The target is a phage-associated protein from Neisseria, possibly a single domain of it. Its binding site is a surface of strands and loops that mixes hydrophobic side chains with basic and acidic ones.

Target sequence: MIDGIVSGKLQLKPKMLKTRRGTDYLIAKMTVYGYAAGNLRAVEMNADVIAFDRKLCHDLMQYEQGSILSICGVIRPVDEEELGGRETVLKITAMRIVDGYIYGQAKGKGRLFRLTV

Starting antibody Fv: VH: QVQLVQSGAEVKKPGSSVKVSCKASGGNLKIYTISWVRQAPGQGLEWMGGIFLFFDTTNYAQKFQGRVTITADESTSTAYMELSSLRSEDTAVYYCARGPGSERNPLRPFTLILGIWGQGTTVTVSS VL: QSALTQPASVSASPGQSITISCTGTSSDVGNLNYVSWYQQHPGKAPKLLIFDARKRPSGVSHRFSGSKSGNTASLTISGLQAEDEADYYCASIPEFFTLVFGTGTKVTVL

Computed backbone of the complex, before any changes:
């Protein structure tokens, strides 16, 4: 379990859903690039994003398929076995959109982290 | 081991409704998306919609919005598709299908990989 | 929602290779890898051949391979055999929880 920032591209338009009790939440899928200190090229990984905060959900809905963004949240790498194959997927509980974050030089509040696979 | 078994063939009159069942054996229906796909004689495959009980959500293709209702009963592991206001062009084979599920990665079923298919149900609409 | 475009038919002799194209847009093929391919013999339900553009499920022959370039996904059948005579469909997701099939391709083994 990792607290951190990921940067990547939305694979699909984010979608609002409701729990059985009527509470809104948002799902998204991203291609994320692991950014490390220095000039190391990112590894591309699939990320499954869930957001529960109402303002965050609304803000994420303003993005489109193919949008580039950075999010801050709790990151859980999960090995998923399917159809005879295995893949590591990042499960992200999103907490915040990080404005202007680029590899180690984000304006504002971003923290750099390293993905180790 | 996991099978989807559909209800038998139906002959219906125009203006009526049909409800096709799809029973999943050997598994927890909740962690999968169940899709409905139809195929008219000599035609291609057409996704109608699906249900995903884990998120209590359904979605329908725009063409069928308003005429199709997809439901599921978790206790019997059975999904249903009801198509109303039937016309002769609704004559087709109706399939249910599902893909891999994951409680650990519950967004994966939304990408709609259809790995397991029912045997199909022929619905004939004629006067 | 528009169906993905496939050639209506392709034919070749046993042992040859064929490629079936599946052309969409940036929003359903170009920007993502959730393309799947299905084989359907007459009177039978479809069978999954390829998922995530190029992955094969367990039990699917290595003669089937998938690729994607730009807005076009491709299925290649190498070493064509008589049992490969069937209809083939691509599919993709233009948005969460929505599937769109291609127009279908009839493969004939000469």
């Amino acid at each position: 379990m990792i607290d951190g920032i990921v940067s990547g591209k939305l694979q699909l338009k984010p979608k609002m859903l409701k729990t059985r009790r009527g509470t809104d939440y948002l799902i998204a899928k991203m291609t994320v690039y692991g950014y490390a200190a220095g000039n190391l090229r990112a590894v591309e990984m699939n990320a499954d994003v869930i957001a529960f905060d109402r303002k965050l959900c609304h803000d994420l809905m303003q993005y489109e398929q193919g949008s580039i963004l950075s999010i801050c949240g709790v990151i859980r790498p999960v090995d998923e076995e399917e159809l005879g194959g295995r893949e590591t997927v990042l499960k992200i509980t999103a907490m915040r959109i990080v404005d202007g974050y680029i590899y180690g030089q984000a304006k504002g509040k971003g923290r750099l982290f390293r993905l180790t696979v | 081991q996991v099978q989807l078994v559909q209800s038998g063939a139906e002959v219906k009159k125009p203006g009526s409704s049909v409800k096709v069942s799809c029973k999943a054996s050997g598994g927890n229906l909740k962690i999968y998306t169940i899709s409905w796909v139809r195929q008219a004689p000599g035609q291609g495959l057409e996704w109608m919609g699906g249900i995903f009980l884990f998120f209590d959500t359904t979605n329908y293709a725009q063409k069928f919005q308003g005429r199709v209702t997809i439901t599921a009963d978790e206790s019997t592991s059975t999904a249903y598709m009801e198509l109303s206001s039937l016309r002769s062009e609704d004559t087709a084979v109706y399939y249910c299908a599902r893909g891999p599920g994951s409680e650990r990665n519950p967004l994966r079923p939304f990408t709609l990989i259809l790995g397991i298919w029912g045997q199909g149900t022929t619905v004939t609409v004629s006067s | 929602q528009s169906a993905l475009t496939q050639p209506a038919s392709v034919s070749a002799s046993p042992g040859q290779s064929i490629t079936i194209s599946c052309t969409g847009t940036s929003s359903d093929v170009g920007n993502l890898n959730y393309v799947s391919w299905y084989q359907q013999h007459p009177g039978k339900a479809p069978k999954l051949l390829i998922f995530d553009a190029r992955k094969r499920p367990s039990g699917v022959s290595h003669r089937f391979s998938g690729s994607k370039s730009g807005n076009t996904a491709s299925l290649t059948i190498s070493g064509l055999q008589a049992e490969d005579e069937a209809d083939y469909y691509c599919a993709s997701i233009p948005e969460f929880f929505t599937l769109v099939f291609g127009t279908g391709t009839k493969v004939t083994v000469l």

All structures and binding effects described here are computed, and none has been measured. Binder residues carry HC (heavy chain) or LC (light chain), and residues without a prefix belong to the target. Numbering is sequential along each chain. Each variant is built on and compared with the current lead, initially the starting design.

What happens with HC S102N and HC F110Y, both in CDR-H3?

Result: The variant comes out far behind in the prediction. HC 102 has no lasting target contact in either form. HC Y110 keeps the phenylalanine's contacts with L17 and I27 and adds a hydrogen bond to Y25, while LC Y34 loses its hydrogen bond to Q11. A hydroxyl may be costly in this hydrophobic patch, but either substitution could be responsible.

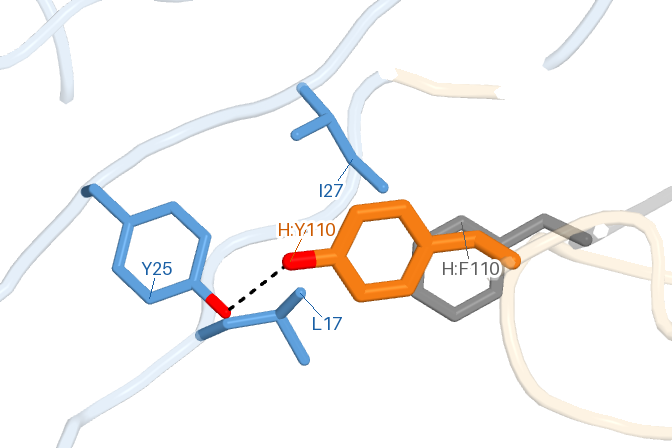
HC F110Y beside L17, Y25 and I27, with the old side chain in gray, the new one in orange and target residues in blue. Dashes in these pictures mark polar contacts in a single prediction; only those that persist from model to model count as bonds in the text.

How does HC L107F in CDR-H3 fare together with LC S27K in CDR-L1?

Result: Predicted binding is greatly reduced. HC L107 lies against I27 and D48, and the phenylalanine also reaches A28, V49 and I50. LC K27 keeps the backbone hydrogen bond to Q65 and rests against that residue. However, HC T111 leaves K29 and LC Y34 leaves Q11, so the added bulk may displace neighbors.

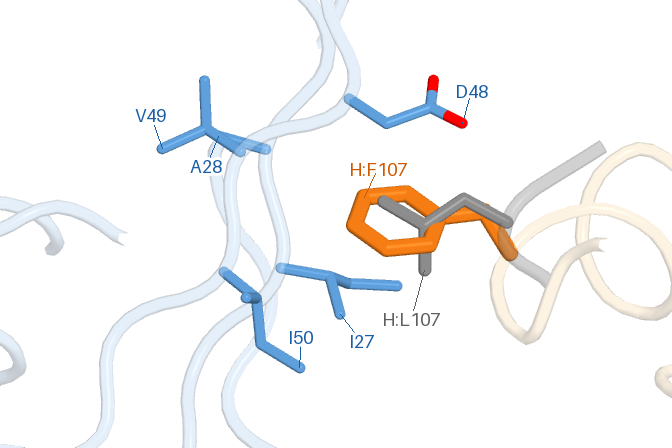
HC L107F with I27, A28, D48, V49 and I50.

What do HC L53F in CDR-H2 and HC G115E in CDR-H3 do?

Result: This variant is expected to be a stronger binder and becomes the current lead. Neither original residue holds a steady contact. HC F53 only grazes R20, whereas HC E115 settles against L83, presumably through the nonpolar stem that glycine lacks. HC N105 also trades a hydrogen bond to D48 for one to K91. The pair shares the credit.

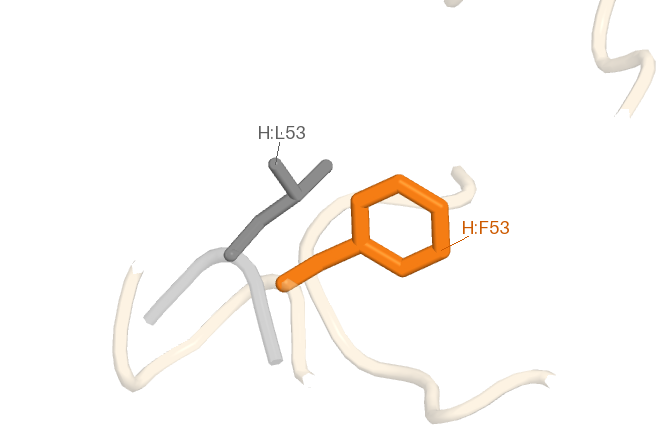
HC L53F, with no target residue close enough to draw.

What is the effect of LC P94N in CDR-L3?

Result: It falls far behind in the prediction. The proline only brushes L12 and Q65, yet with asparagine the binder has no reliably predicted placement. Proline restricts the backbone, so it may hold this loop in a shape that fits the target.

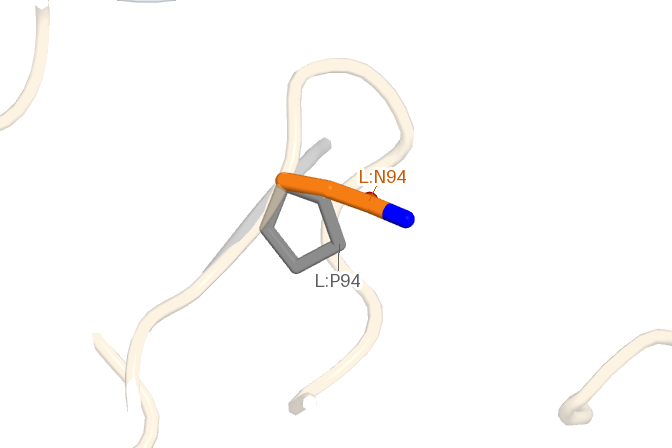
LC P94N, with no target residue near enough to show.

What follows from HC R104D in CDR-H3 plus LC F96L in CDR-L3?

Result: Predicted binding is reduced. HC R104 has no steady contact in the current lead, and the aspartate just skims V78. LC F96 touches L12, K13, K15, I27, A28 and K29, while the leucine touches L12, P14, K15 and I27. Both a charge reversal near the acidic D79 and E80 and a smaller hydrophobic side chain could matter, and this variant cannot separate them.

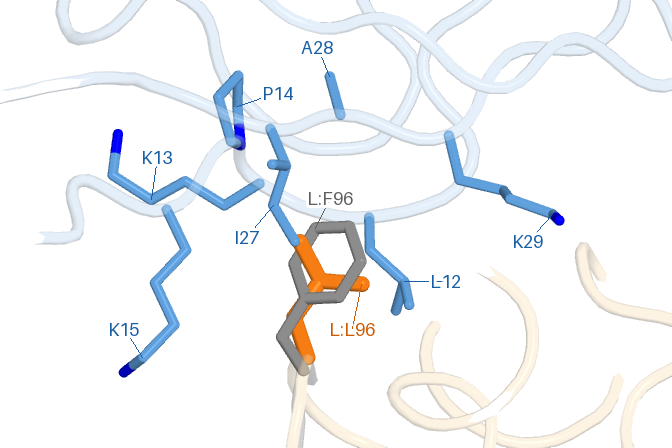
LC F96L among L12, K13, P14, K15, I27, A28 and K29.

How do HC F52L and HC F53L perform in CDR-H2?

Result: The pair comes out ahead in the prediction and is carried into the current lead, restoring the original leucine at HC 53. HC 52 still makes no steady contact, and HC 53 still only grazes R20. The binder shifts, though: HC F55 moves from L17 to Y25 and I50, and HC D56 gains a backbone-to-backbone hydrogen bond with R20. The smaller side chains probably act indirectly, letting the loop sit differently.

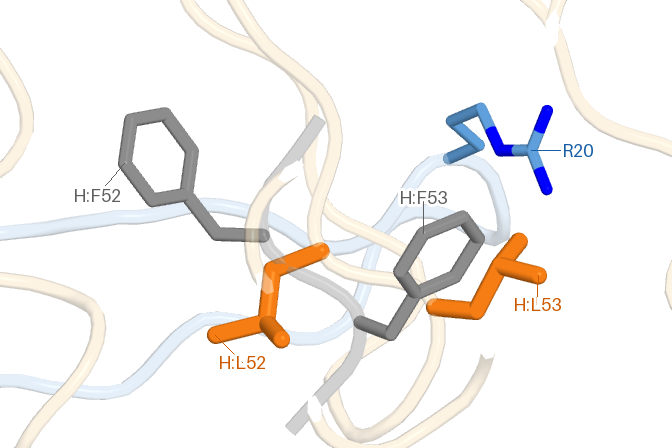
HC F53L and HC F52L near R20, with the old binder laid onto the new pose.

What does HC G99R do in CDR-H3?

Result: A weaker binder is expected. Where glycine makes no steady contact, arginine forms a salt bridge with E82. But the pose moves, HC D56 loses its hydrogen bonds to the R20 backbone, HC F55 leaves I50, and positive HC K30 approaches positive R20. The new charge pair apparently does not repay that disruption.

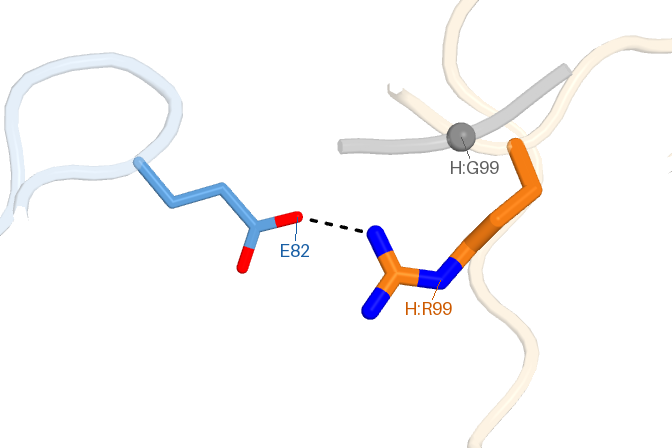
HC G99R with E82.

What about HC F110L?

Result: This variant comes out behind in the prediction. The phenylalanine spans L17, Y25 and I27, but leucine reaches only I27. Taken with the earlier tyrosine variant, this suggests that the patch suits a broad, wholly nonpolar ring.

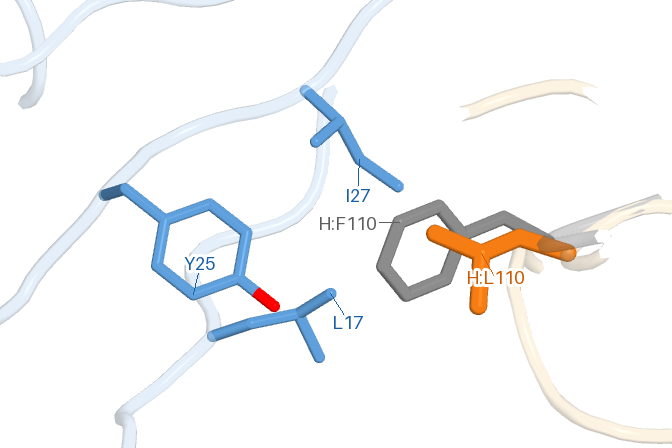
HC F110L with L17, Y25 and I27.

How does HC T57I fare in CDR-H2?

Result: Predicted binding is reduced. Threonine rests against L17 and hydrogen-bonds to Y25. Isoleucine has no hydroxyl for that bond and only brushes K15 and L17. The binder shifts and HC D56 again lets go of the R20 backbone, so the threonine may help position the whole loop.

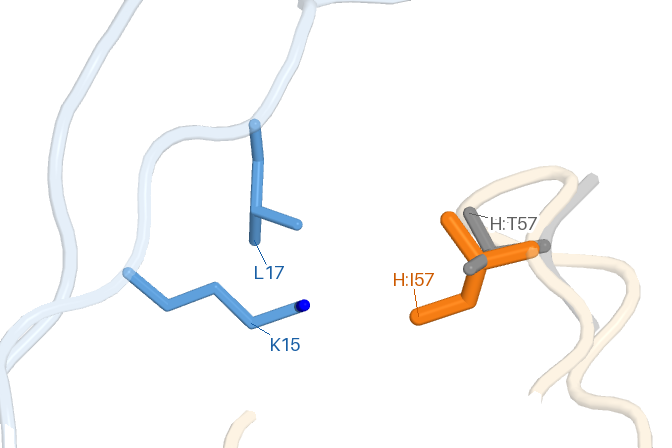
HC T57I near K15 and L17, with the old binder laid onto the new pose.

What happens when CDR-H3 takes HC R108Y and HC T111Y?

Result: The variant is expected to be a much weaker binder. HC R108 lies along E80 and E82 and forms a salt bridge with E82, whereas tyrosine keeps only an uncharged contact with E82. HC 111 goes from grazing L12 and K29 to pressing against K29 and hydrogen-bonding to D48. Losing the positive charge beside an acidic patch is a plausible cause, though it is not tested alone.

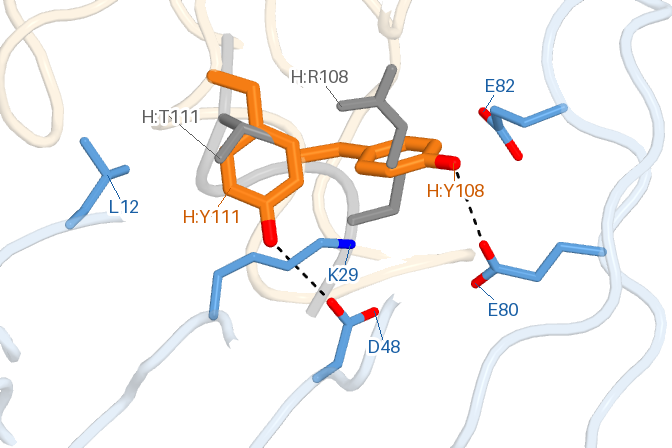
HC R108Y and HC T111Y with L12, K29, D48, E80 and E82.

What comes of HC D56G in CDR-H2 with LC T98H in CDR-L3?

Result: Predicted binding is sharply reduced. HC D56 touches T19, hydrogen-bonds to the R20 backbone and forms salt bridges with R20 and R21. Glycine merely skims K18, T19 and R20, although HC F55 picks up a backbone bond to R20. LC 98 loses only a faint contact with K15. The missing carboxylate is the likelier explanation, but the substitutions are not separated.

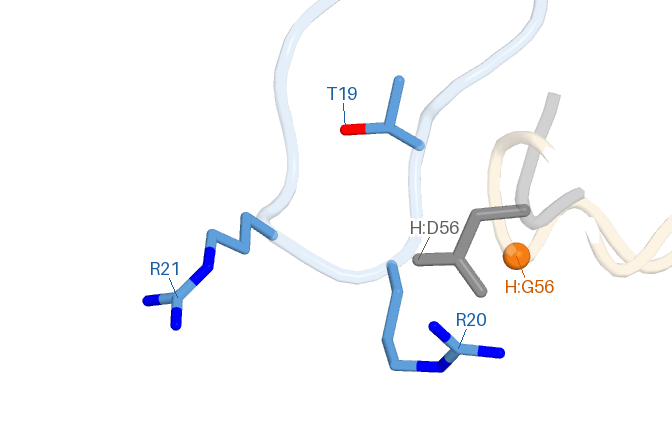
HC D56G with T19, R20 and R21.

How do HC T57V and LC F96S do together?

Result: They come out well behind in the prediction. Valine is close to threonine in shape, yet loses both the L17 contact and the Y25 hydrogen bond. LC S96 only brushes L12 and K15, giving up the phenylalanine's contacts with I27, A28 and K29, and the pose shifts. Both the lost hydroxyl at HC 57 and the lost hydrophobic bulk at LC 96 may contribute.

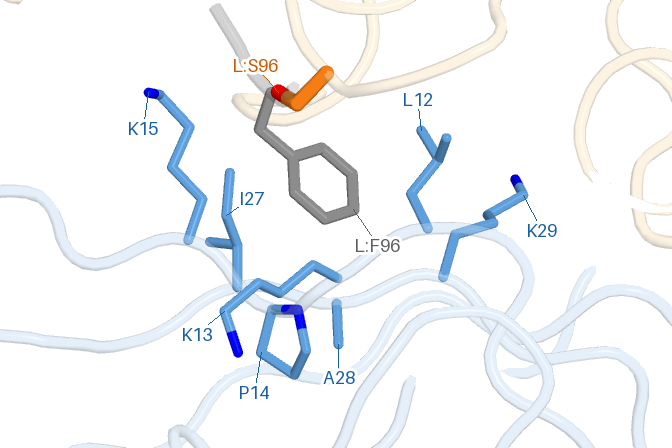
LC F96S among L12, K13, P14, K15, I27, A28 and K29.

What does LC F96L do by itself?

Result: Predicted binding is improved, and the substitution joins the current lead. Leucine keeps L12, I27 and A28 while releasing K15 and K29. Nearby, LC F97 gains contact with L17, and LC G30 gains a backbone hydrogen bond to Q65. A compact hydrophobic side chain may cover the nonpolar residues while leaving its neighbors room. This points to HC R104D as the liability in the earlier pairing, although the CDR-H2 background differs.

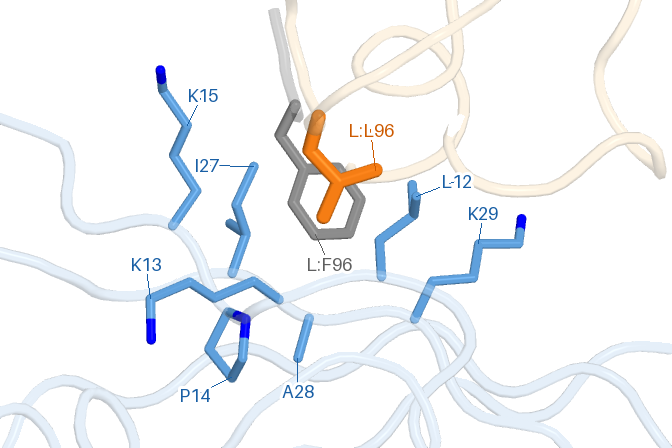
LC F96L with L12, K13, P14, K15, I27, A28 and K29.

What is the effect of LC Y34T in CDR-L1 with LC P57V in CDR-L2?

Result: Predicted binding is essentially unchanged, so the current lead stays. LC 34 loses its hydrogen bond to Q11 and its contacts with Q11 and K29, and LC 57 loosens against L83. Meanwhile HC P100 reaches L83 and LC L96 reaches K29, which may compensate.

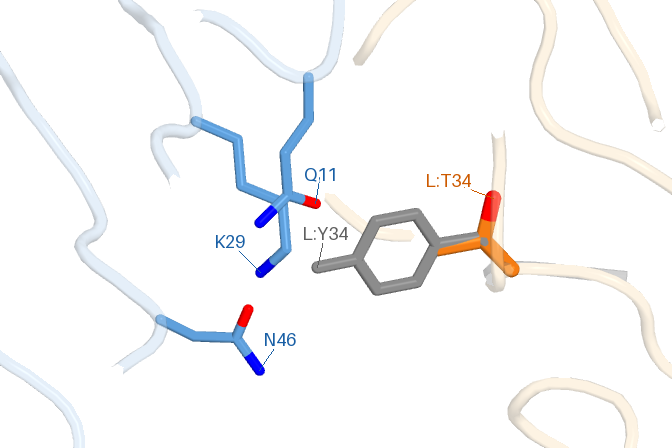
LC Y34T with Q11, K29 and N46.

The best design overall carries HC F52L, HC G115E and LC F96L. It comes out far ahead of the start in the prediction, with a confidently modelled interface.

Final sequence: VH: QVQLVQSGAEVKKPGSSVKVSCKASGGNLKIYTISWVRQAPGQGLEWMGGILLFFDTTNYAQKFQGRVTITADESTSTAYMELSSLRSEDTAVYYCARGPGSERNPLRPFTLILEIWGQGTTVTVSS VL: QSALTQPASVSASPGQSITISCTGTSSDVGNLNYVSWYQQHPGKAPKLLIFDARKRPSGVSHRFSGSKSGNTASLTISGLQAEDEADYYCASIPELFTLVFGTGTKVTVL

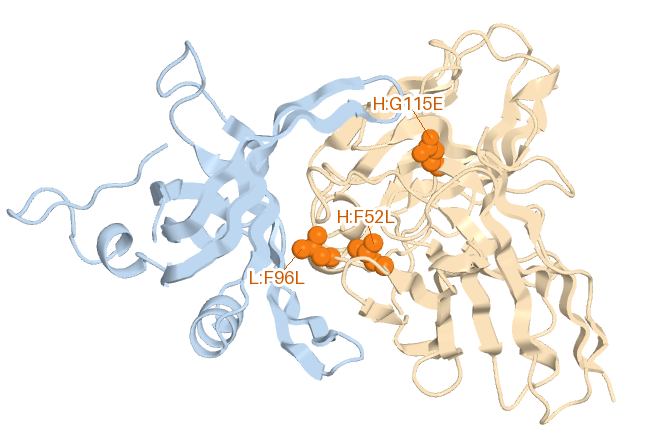
The final complex, with the target in pale blue, the binder in pale orange and side chains that differ from the start as orange spheres.

For this target, the predictions favor hydrophobic cover in the middle of the site and complementary charges on either side. In the middle, that means phenylalanine at HC 110 over L17, Y25 and I27, leucine at LC 96 against L12, I27 and A28, and probably leucine at HC 107. At the basic edge, they favor aspartate at HC 56 facing R20, supported by the HC T57 hydroxyl at Y25 and leucine at HC 52. At the acidic edge, they favor arginine at HC 108 facing E80 and E82, with HC E115 helping to enclose L83.

The predictions argue against replacing LC P94 with asparagine, putting arginine at HC 99 or removing the hydroxyl at HC 57. Less certainly, they also disfavor an acid at HC 104 and a small polar residue at LC 96. An added contact appears to be of little value when it unseats the rest of the interface.